# A nanobody against a DUF2283 domain-containing protein

Our starting design is a nanobody that rests on the strands and neighbouring loops of a DUF2283 domain-containing protein, mainly through its CDR2 and CDR3 loops.

Here is the target: MATTKIENTLKEVYGLVSHFIKMPETKMWVDYDKEADVLYINFKRPQKATDSEMLENGVLLRYKETELVGITVLEASRGKRKENTCGKGIC

And here is the nanobody: QLQLVESGGGLVQAGGSMRLSCAASRNTDNYLVGWHRQAPGKQRELVAKILKTFSSYADSVKGRFTISRDNTKNTVYLQMNSLKVEDTAVYYCAAKDTDTLESYWGQGTQVTVSS

A model of the two together, with the target as the first chain:
């Protein structure tokens, strides 16, 4: 049981590696609130955000001036988000 | 420290309506604000949440409950319509800072729905 749980966790990590190394930052903090189904991704901690934009697909972009410092994903268990949703000129 | 104070609870007959208020000590626009409820002997459950212009609901209350925000009053509301006996619970307002991820809770307000 413990070995199987570790093996399943490794499979998830293997699926994440190629995506993590493509992120614009090398430090990331991820917090998943399972009850609310909200995923918080921070690229800075503290973020010190000065502005934000809620996209129609339930993704909140958080900025310090023009720098993206965090993303909050509402309804995180939902399937694939629509691509090319633009915030402050990001596509 | 963010302080939250719930009000508006009380006794209401089934089929009736009630509005709860969550007054915050400052603007909560950057907080995920949620209404939770806990019936006796049950686990606490999230029934509605709002962040900016996005809101969502638990299936058990969808179509009957509406969460809304008035930033000029630093207040989040829960409008509860078509109330059922099973909606009887203590209702808590909670806010999670999307910047620091700290959570803050009110002390709760009792809602009792009689048949």
């Amino acid at each position: 049981m413990a070995t199987t749980k570790i093996e399943n966790t490794l499979k998830e990590v293997y699926g994440l590696v190629s995506h993590f190394i493509k992120m614009p930052e090398t430090k990331m903090w991820v917090d998943y609130d399972k009850e609310a189904d909200v995923l918080y991704i921070n690229f800075k901690r503290p973020q010190k955000a000065t502005d934000s934009e809620m996209l129609e697909n339930g993704v909140l972009l958080r900025y310090k001036e023009t720098e993206l410092v965090g993303i909050t994903v509402l309804e995180a268990s939902r399937g694939k988000r629509k691509e090319n949703t633009c915030g402050k000129g990001i596509c | 420290q963010l302080q939250l104070v719930e009000s508006g609870g009380g006794l209401v007959q089934a089929g009736g309506s009630m509005r709860l208020s969550c007054a915050a000590s400052r603007n909560t626009d950057n907080y995920l604000v949620g209404w939770h409820r806990q019936a006796p002997g049950k686990q606490r459950e999230l029934v509605a949440k709002i962040l900016k212009t996005f809101s969502s609901y638990a299936d058990s209350v969808k179509g009957r409950f509406t969460i809304s925000r008035d930033n000029t009053k630093n207040t989040v509301y829960l409008q509860m319509n078509s109330l059922k006996v099973e909606d009887t619970a203590v209702y808590y307002c909670a806010a999670k800072d999307t910047d620091t991820l700290e959570s803050y809770w009110g002390q709760g307000t009792q809602v009792t729905v009689s048949s």

Residues are numbered sequentially along each chain, not by an antibody scheme. In CDR2, Leu51, Lys52 and Phe54 cover a hydrophobic patch formed by the target's Met54, Leu60 and Leu74, while Lys49 pairs with target Glu75. In CDR3, Lys96 and Leu101 lean on target Tyr40, and Thr98 and Asp99 engage target Gln47 and Arg62.

Every structure and effect here is computed, by predicting the complex and assessing its interface, rather than measured.

## Where CDR2 and CDR3 meet the target

We begin with threonine 28 to isoleucine and lysine 52 to aspartate. Predicted affinity falls. Binder Thr28 has no stable contact to lose, whereas Lys52 hydrogen-bonds to target Ser52 and lies against Met54 and Leu60. The mutant cannot be placed reliably, and we cannot blame either replacement individually.

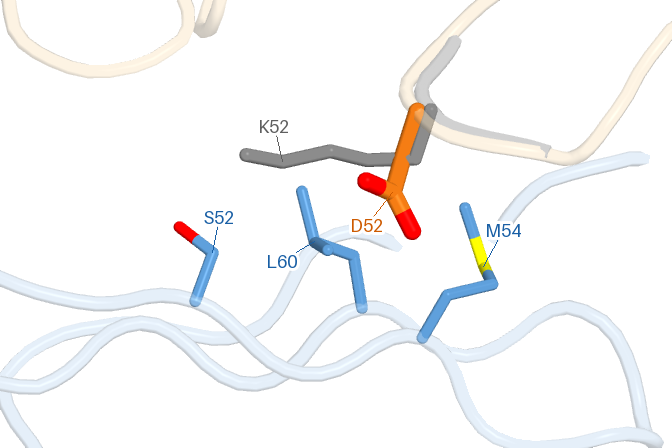
Lysine 52 to aspartate beside target Ser52, Met54 and Leu60, with the old side chain gray, the new one orange and target residues blue. In every panel, a dashed line is a polar contact in that particular model; the description keeps to bonds found in a majority of the models.

Next come lysine 49 to histidine, lysine 96 to histidine and leucine 101 to tyrosine. Predicted affinity rises. His49 stays against target Ala36 without the Glu75 salt bridge, and His96 only grazes the target. Tyr101 keeps leucine's contact with target Tyr40 and adds hydrogen bonds to Asn42 and Gln47. Those bonds may help, though no replacement is isolated. All three carry forward.

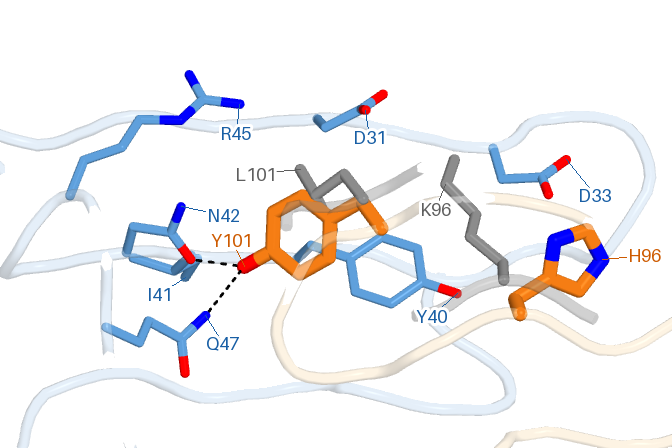
Leucine 101 to tyrosine and lysine 96 to histidine, near target Asp31, Tyr40, Asn42 and Gln47.

With tyrosine 57 to alanine, predicted affinity falls below that of the best design so far. This CDR2 tyrosine only brushes target Glu75 and Arg78, and alanine still brushes Arg78, so the contacts do not explain the loss.

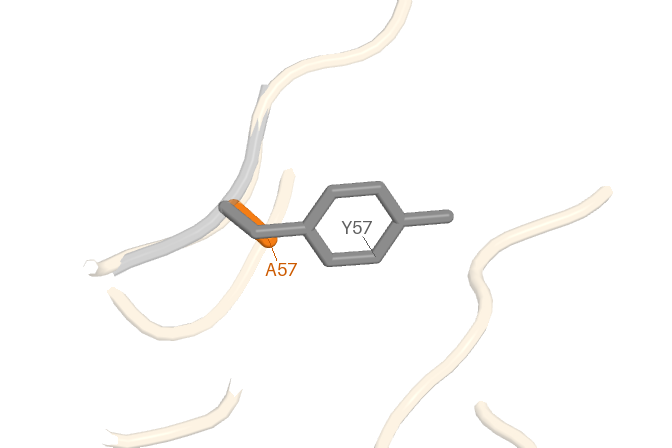
Tyrosine 57 to alanine, with no target residue close enough to draw.

Changing aspartate 99 to tyrosine leaves predicted affinity about the same. A salt bridge to target Arg62 and a hydrogen bond to the Ala49 backbone give way to packing against those residues, perhaps an even trade. Asp99 stays.

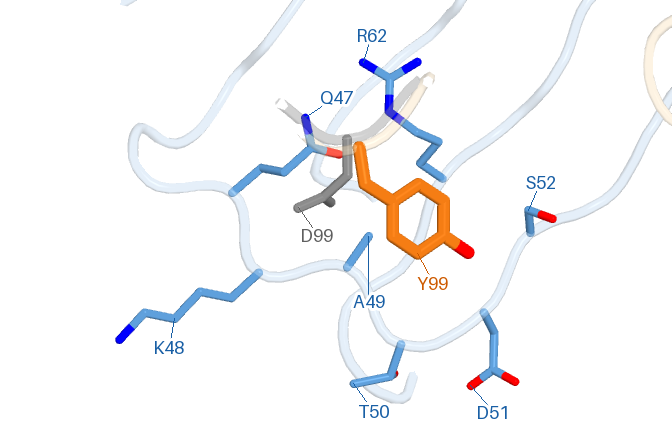
Aspartate 99 to tyrosine, near target Gln47, Ala49 and Arg62.

Now take histidine 49 to lysine, restoring the original residue. Predicted affinity falls sharply. Histidine sits against target Ala36, while the lysine mutant has no dependable pose. Since the starting design accommodates lysine, the preference for a compact ring probably depends on the surrounding interface.

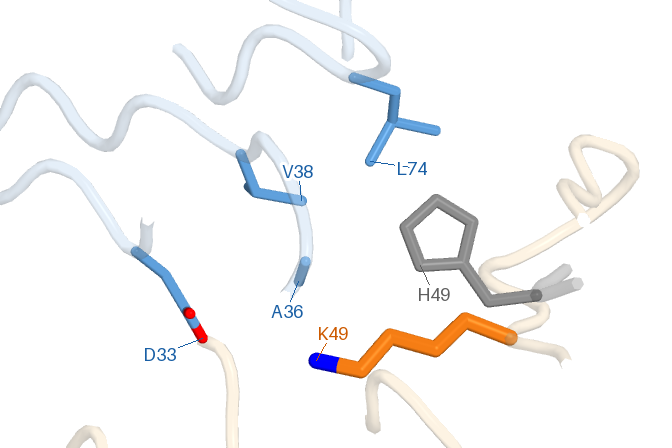
Histidine 49 to lysine, near target Asp33, Ala36, Val38 and Leu74.

For serine 56 to isoleucine with threonine 98 to isoleucine, predicted affinity falls. Ser56 hydrogen-bonds to target Glu75, and Thr98 to target Arg62. The isoleucines touch those residues without bonding to them, which suggests that hydroxyls suit these charged neighbours better than hydrocarbon does.

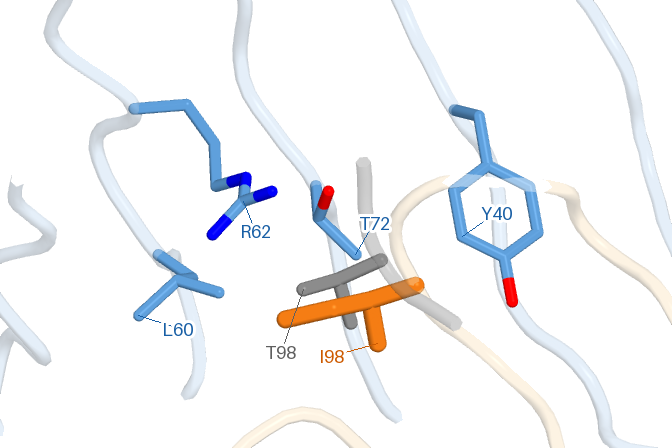
Threonine 98 to isoleucine, near target Tyr40, Leu60, Arg62 and Thr72.

Here is lysine 52 to aspartate on its own. Predicted affinity rises, and Asp52 carries forward. Lysine lies along target Met54 and Leu60; aspartate instead hydrogen-bonds to the side chain and backbone of target Ser52, apparently outweighing repulsion from target Asp51. Our first mutant also contains this replacement, so its fall may reflect Ile28 or the different background.

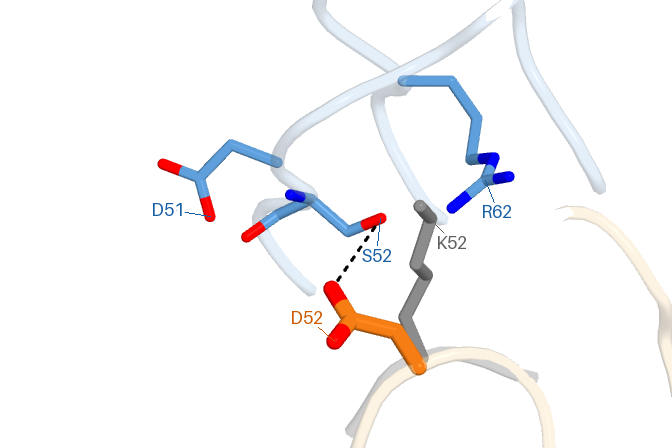
Lysine 52 to aspartate near target Asp51, Ser52 and Arg62, with the old binder laid onto the new pose.

We turn to histidine 96 to arginine and tyrosine 101 to glycine, and predicted affinity falls. Arg96 exchanges a hydrogen bond to target Asp31 for salt bridges with Asp31 and Asp33. Glycine, however, gives up tyrosine's broad contact with target Trp29, Val30, Asp31, Tyr40 and Asn42, and the binder shifts. The new charge pairs seem unable to compensate.

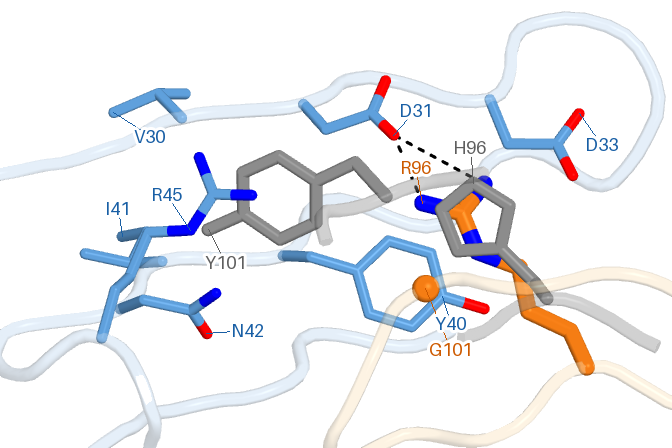
Tyrosine 101 to glycine and histidine 96 to arginine, near target Asp31, Asp33, Tyr40 and Asn42.

Within CDR2, we combine leucine 51 to tryptophan, aspartate 52 to serine and serine 56 to isoleucine. Predicted affinity falls steeply, and no reliable pose emerges. Leu51 nestles among target Leu60, Arg62 and Thr72, where tryptophan may be too large. The other replacements alter the hydrogen-bond partners of target Ser52 and Glu75, so the cause remains open.

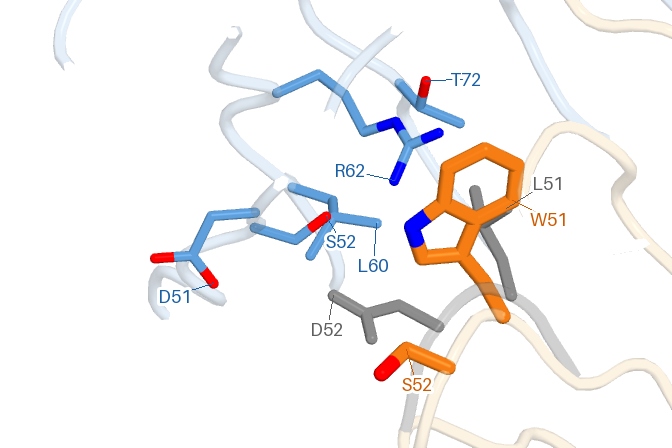
Leucine 51 to tryptophan and aspartate 52 to serine, laid onto the earlier pose near target Ser52, Leu60, Arg62 and Thr72.

The next mutant spans the CDRs: asparagine 30 to aspartate, serine 56 to glycine and threonine 100 to tyrosine. The fall in predicted affinity is large. Beforehand, Asn30 skims target Lys48 and Ala49, Ser56 bonds to target Glu75, and the Thr100 backbone bonds to target Arg45. Glycine removes a bonding hydroxyl, but without a trustworthy pose we can say little more.

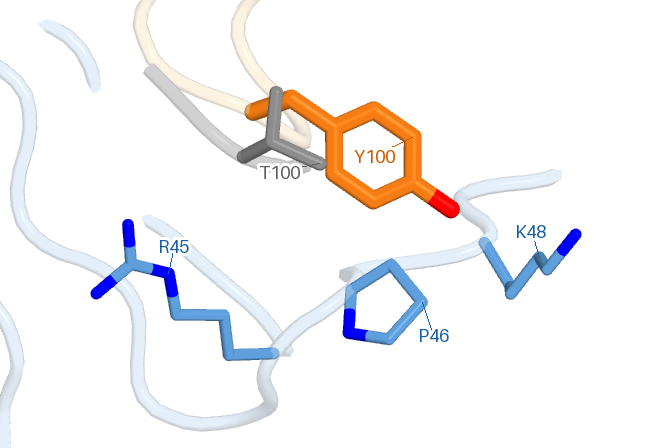
Threonine 100 to tyrosine, near target Arg45, Pro46 and Lys48.

## Around the target's Ala36 and Tyr40

Pair histidine 49 to isoleucine with threonine 98 to histidine, and predicted affinity falls a long way. In the best design so far, His49 touches target Ala36, while Thr98 meets target Tyr40 and bonds through its backbone to Asn42. The mutant's placement is too uncertain to show what replaces these contacts.

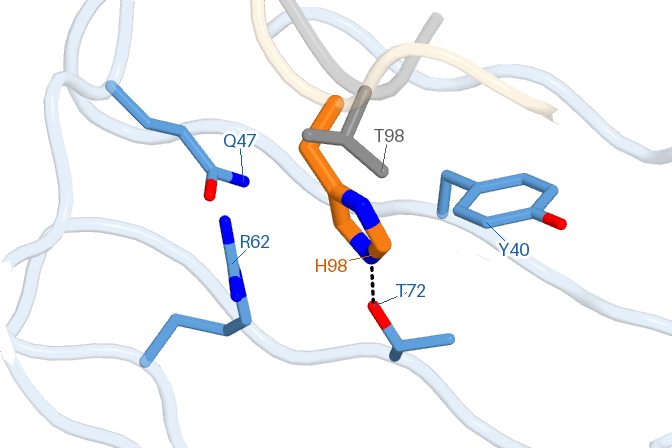
Threonine 98 to histidine, near target Tyr40, Gln47, Arg62 and Thr72.

At the same positions, consider histidine 49 to lysine and threonine 98 to leucine. Predicted affinity falls sharply. Lys49 bonds to the target backbone at Ala36, Asp37 and Leu74, and Leu98 rests on target Arg62 instead of Tyr40. Meanwhile, binder Leu51 and Asp52 lose some of their contacts. Lysine's added hydrogen bonds may come at the expense of the fit nearby.

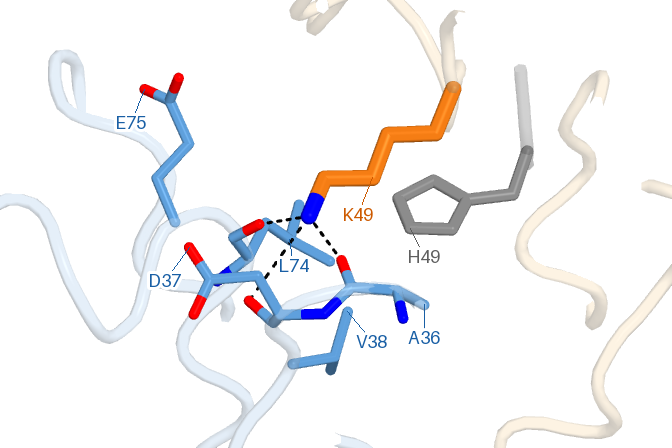
Histidine 49 to lysine, near target Ala36, Asp37, Val38 and Leu74.

Now we have phenylalanine 54 to valine, histidine 96 to leucine and threonine 98 to tyrosine. Predicted affinity falls heavily. Valine scarcely reaches the target surface that phenylalanine covers at Ser52, Met54 and Leu60. Leu96 lacks histidine's bond to target Asp31, Tyr98 bonds to target Thr72, and the binder moves. Any of these could contribute.

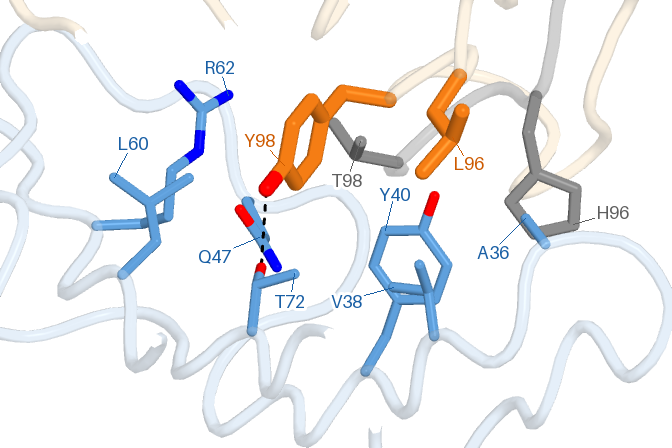
Threonine 98 to tyrosine and histidine 96 to leucine, near target Ala36, Val38, Tyr40, Arg62 and Thr72.

With threonine 98 to tyrosine alone, predicted affinity falls. Tyrosine reaches target Thr72, but the backbone bond to target Asn42 disappears. The pose shifts too, separating the framework's His36 from target Glu35. Every larger residue we have seen at binder position 98 accompanies a fall, suggesting that threonine's small size helps seat the loop.

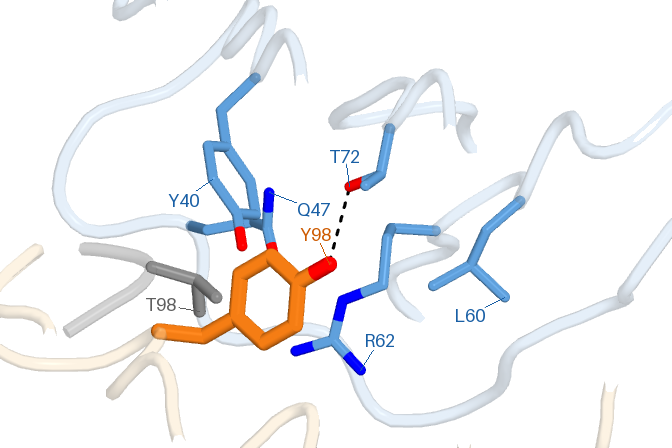
Threonine 98 to tyrosine, near target Tyr40, Arg62 and Thr72.

## The target's Arg45 loop and nearby strands

Further along CDR3 come threonine 100 to tyrosine and tyrosine 101 to asparagine. Predicted affinity rises, and both carry forward. Tyr100 keeps the backbone bond to target Arg45 and adds packing against Arg45 and Pro46, both good partners for an aromatic ring. Asn101 retains only the contact with target Asp31, and binder Asp52 and His96 lose their hydrogen bonds. However, binder Asn30 and Thr98 now bond to target Arg62, and the Asp99 backbone to target Asn42. The benefit may lie in this wider rearrangement.

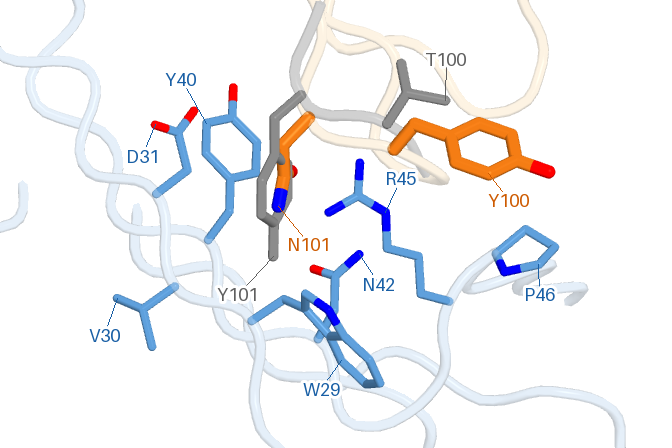
Tyrosine 101 to asparagine and threonine 100 to tyrosine, near target Asp31, Tyr40, Asn42, Arg45 and Pro46.

From there, take aspartate 99 to tyrosine, tyrosine 100 to valine and asparagine 101 to alanine. We see a large fall in predicted affinity. Tyr99 lies against target Ala49 and Arg62, abandoning aspartate's bonds to Asn42, Gln47 and Lys48. Val100 leaves target Arg45 and Pro46, Ala101 touches target Asp31 and Tyr40, and the pose changes. Losing hold of the target loop is a plausible cause.

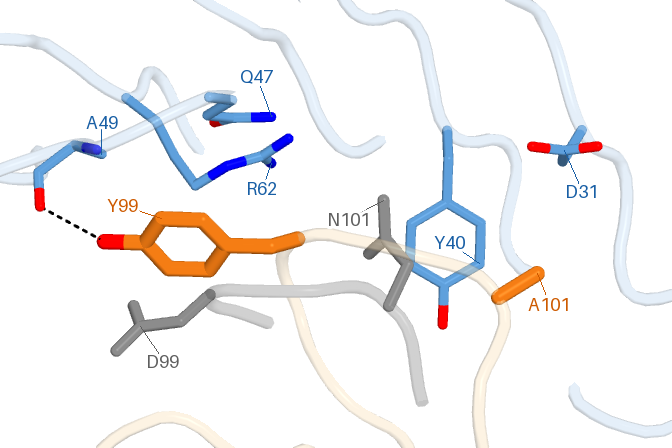
Aspartate 99 to tyrosine and asparagine 101 to alanine near target Asp31, Tyr40, Ala49 and Arg62, with the old binder laid onto the new pose.

For histidine 96 to arginine with asparagine 101 to leucine, predicted affinity holds roughly steady. Arg96 adds salt bridges to target Asp31 and Asp33, and Leu101 adds packing against target Tyr40 and Asn42. Binder Thr98 and Asp99 lose contacts with those last residues, perhaps cancelling the gains. Neither replacement is kept.

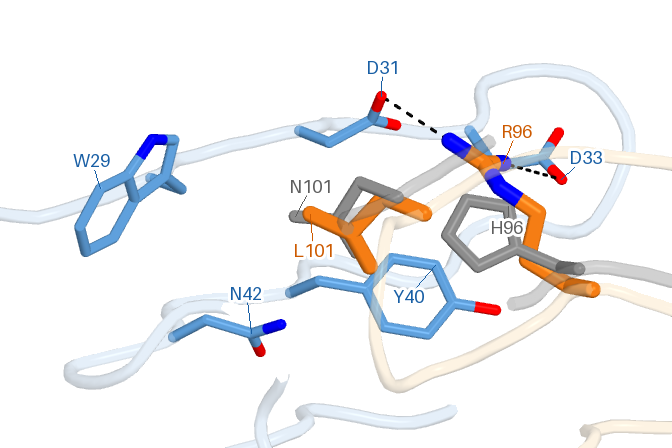
Asparagine 101 to leucine and histidine 96 to arginine, near target Asp31, Asp33, Tyr40 and Asn42.

Another mutant combines leucine 51 to isoleucine, aspartate 52 to isoleucine and aspartate 99 to glutamate. Predicted affinity falls steeply. Ile51 keeps target Leu60 but loses Arg62 and Thr72, and Ile52 only grazes target Ser52. Glu99 still bonds to target Lys48, but its backbone bonds to Asn42 and Gln47 are gone. Branching and length may matter even where the chemistry is preserved.

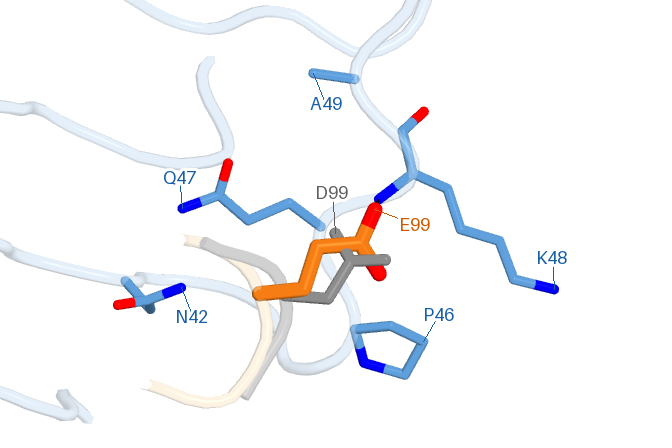
Aspartate 99 to glutamate, near target Asn42, Pro46, Gln47 and Lys48.

With leucine 51 to histidine, tyrosine 100 to arginine and asparagine 101 to serine, predicted affinity falls far below that of the best design so far. Neither His51 nor Arg100 holds a stable contact, and in a shifted pose Ser101 bonds to target Arg45 instead of touching Asp31. The lost leucine and tyrosine packing probably contributes.

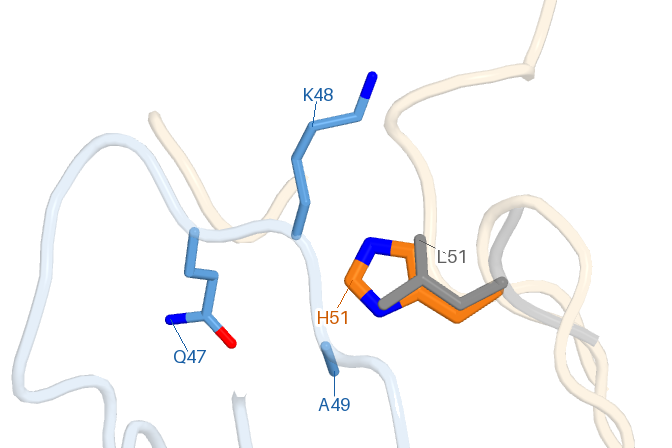
Leucine 51 to histidine near target Gln47, Lys48 and Ala49, with the old binder laid onto the new pose.

## The whole interface

The best design overall carries lysine 49 to histidine, lysine 52 to aspartate, lysine 96 to histidine, threonine 100 to tyrosine and leucine 101 to asparagine. Its predicted affinity is far above the start's, and its interface is modelled with confidence.

Here is its sequence: QLQLVESGGGLVQAGGSMRLSCAASRNTDNYLVGWHRQAPGKQRELVAHILDTFSSYADSVKGRFTISRDNTKNTVYLQMNSLKVEDTAVYYCAAHDTDYNESYWGQGTQVTVSS

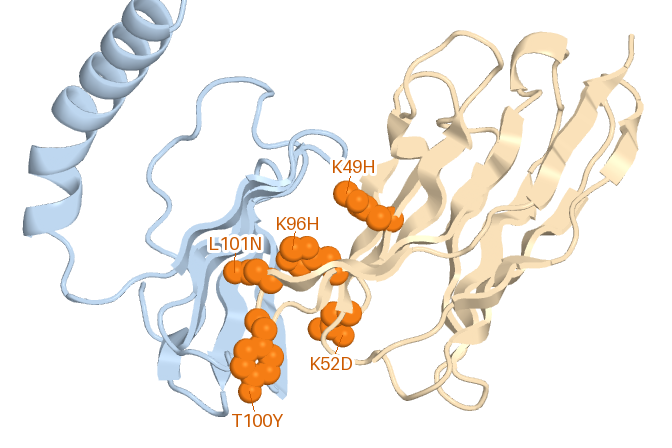
The final complex, with the target pale blue, the binder pale orange and side chains that differ from the start as orange spheres.

So what does this target want? In CDR2, the predictions favor histidine at 49 against target Ala36, and a short, polar aspartate at 52 beside target Ser52. Single replacements support both over lysine, and also support keeping Tyr57. Less directly, they favor hydrophobic Leu51 and Phe54 around target Leu60, and a hydroxyl at 56 for target Glu75.

In CDR3, they favor a small, polar Thr98 between target Tyr40 and Arg62, followed by Asp99 and an aromatic Tyr100 along the target's Arg45 loop, with Asn101 alongside. There is some latitude: Arg96 with Leu101 does about as well, as does Tyr99 in an earlier background. Around this core, binder Asn30 bonds to target Arg62, and the framework's His36 and Arg44 hold target Glu35.

The predictions argue against returning lysine to binder position 49, enlarging 98, and combinations that disturb Leu51 or Ser56 or strip the side chain from 101. Above all, they favor judging a new contact by what the rest of the interface gives up for it.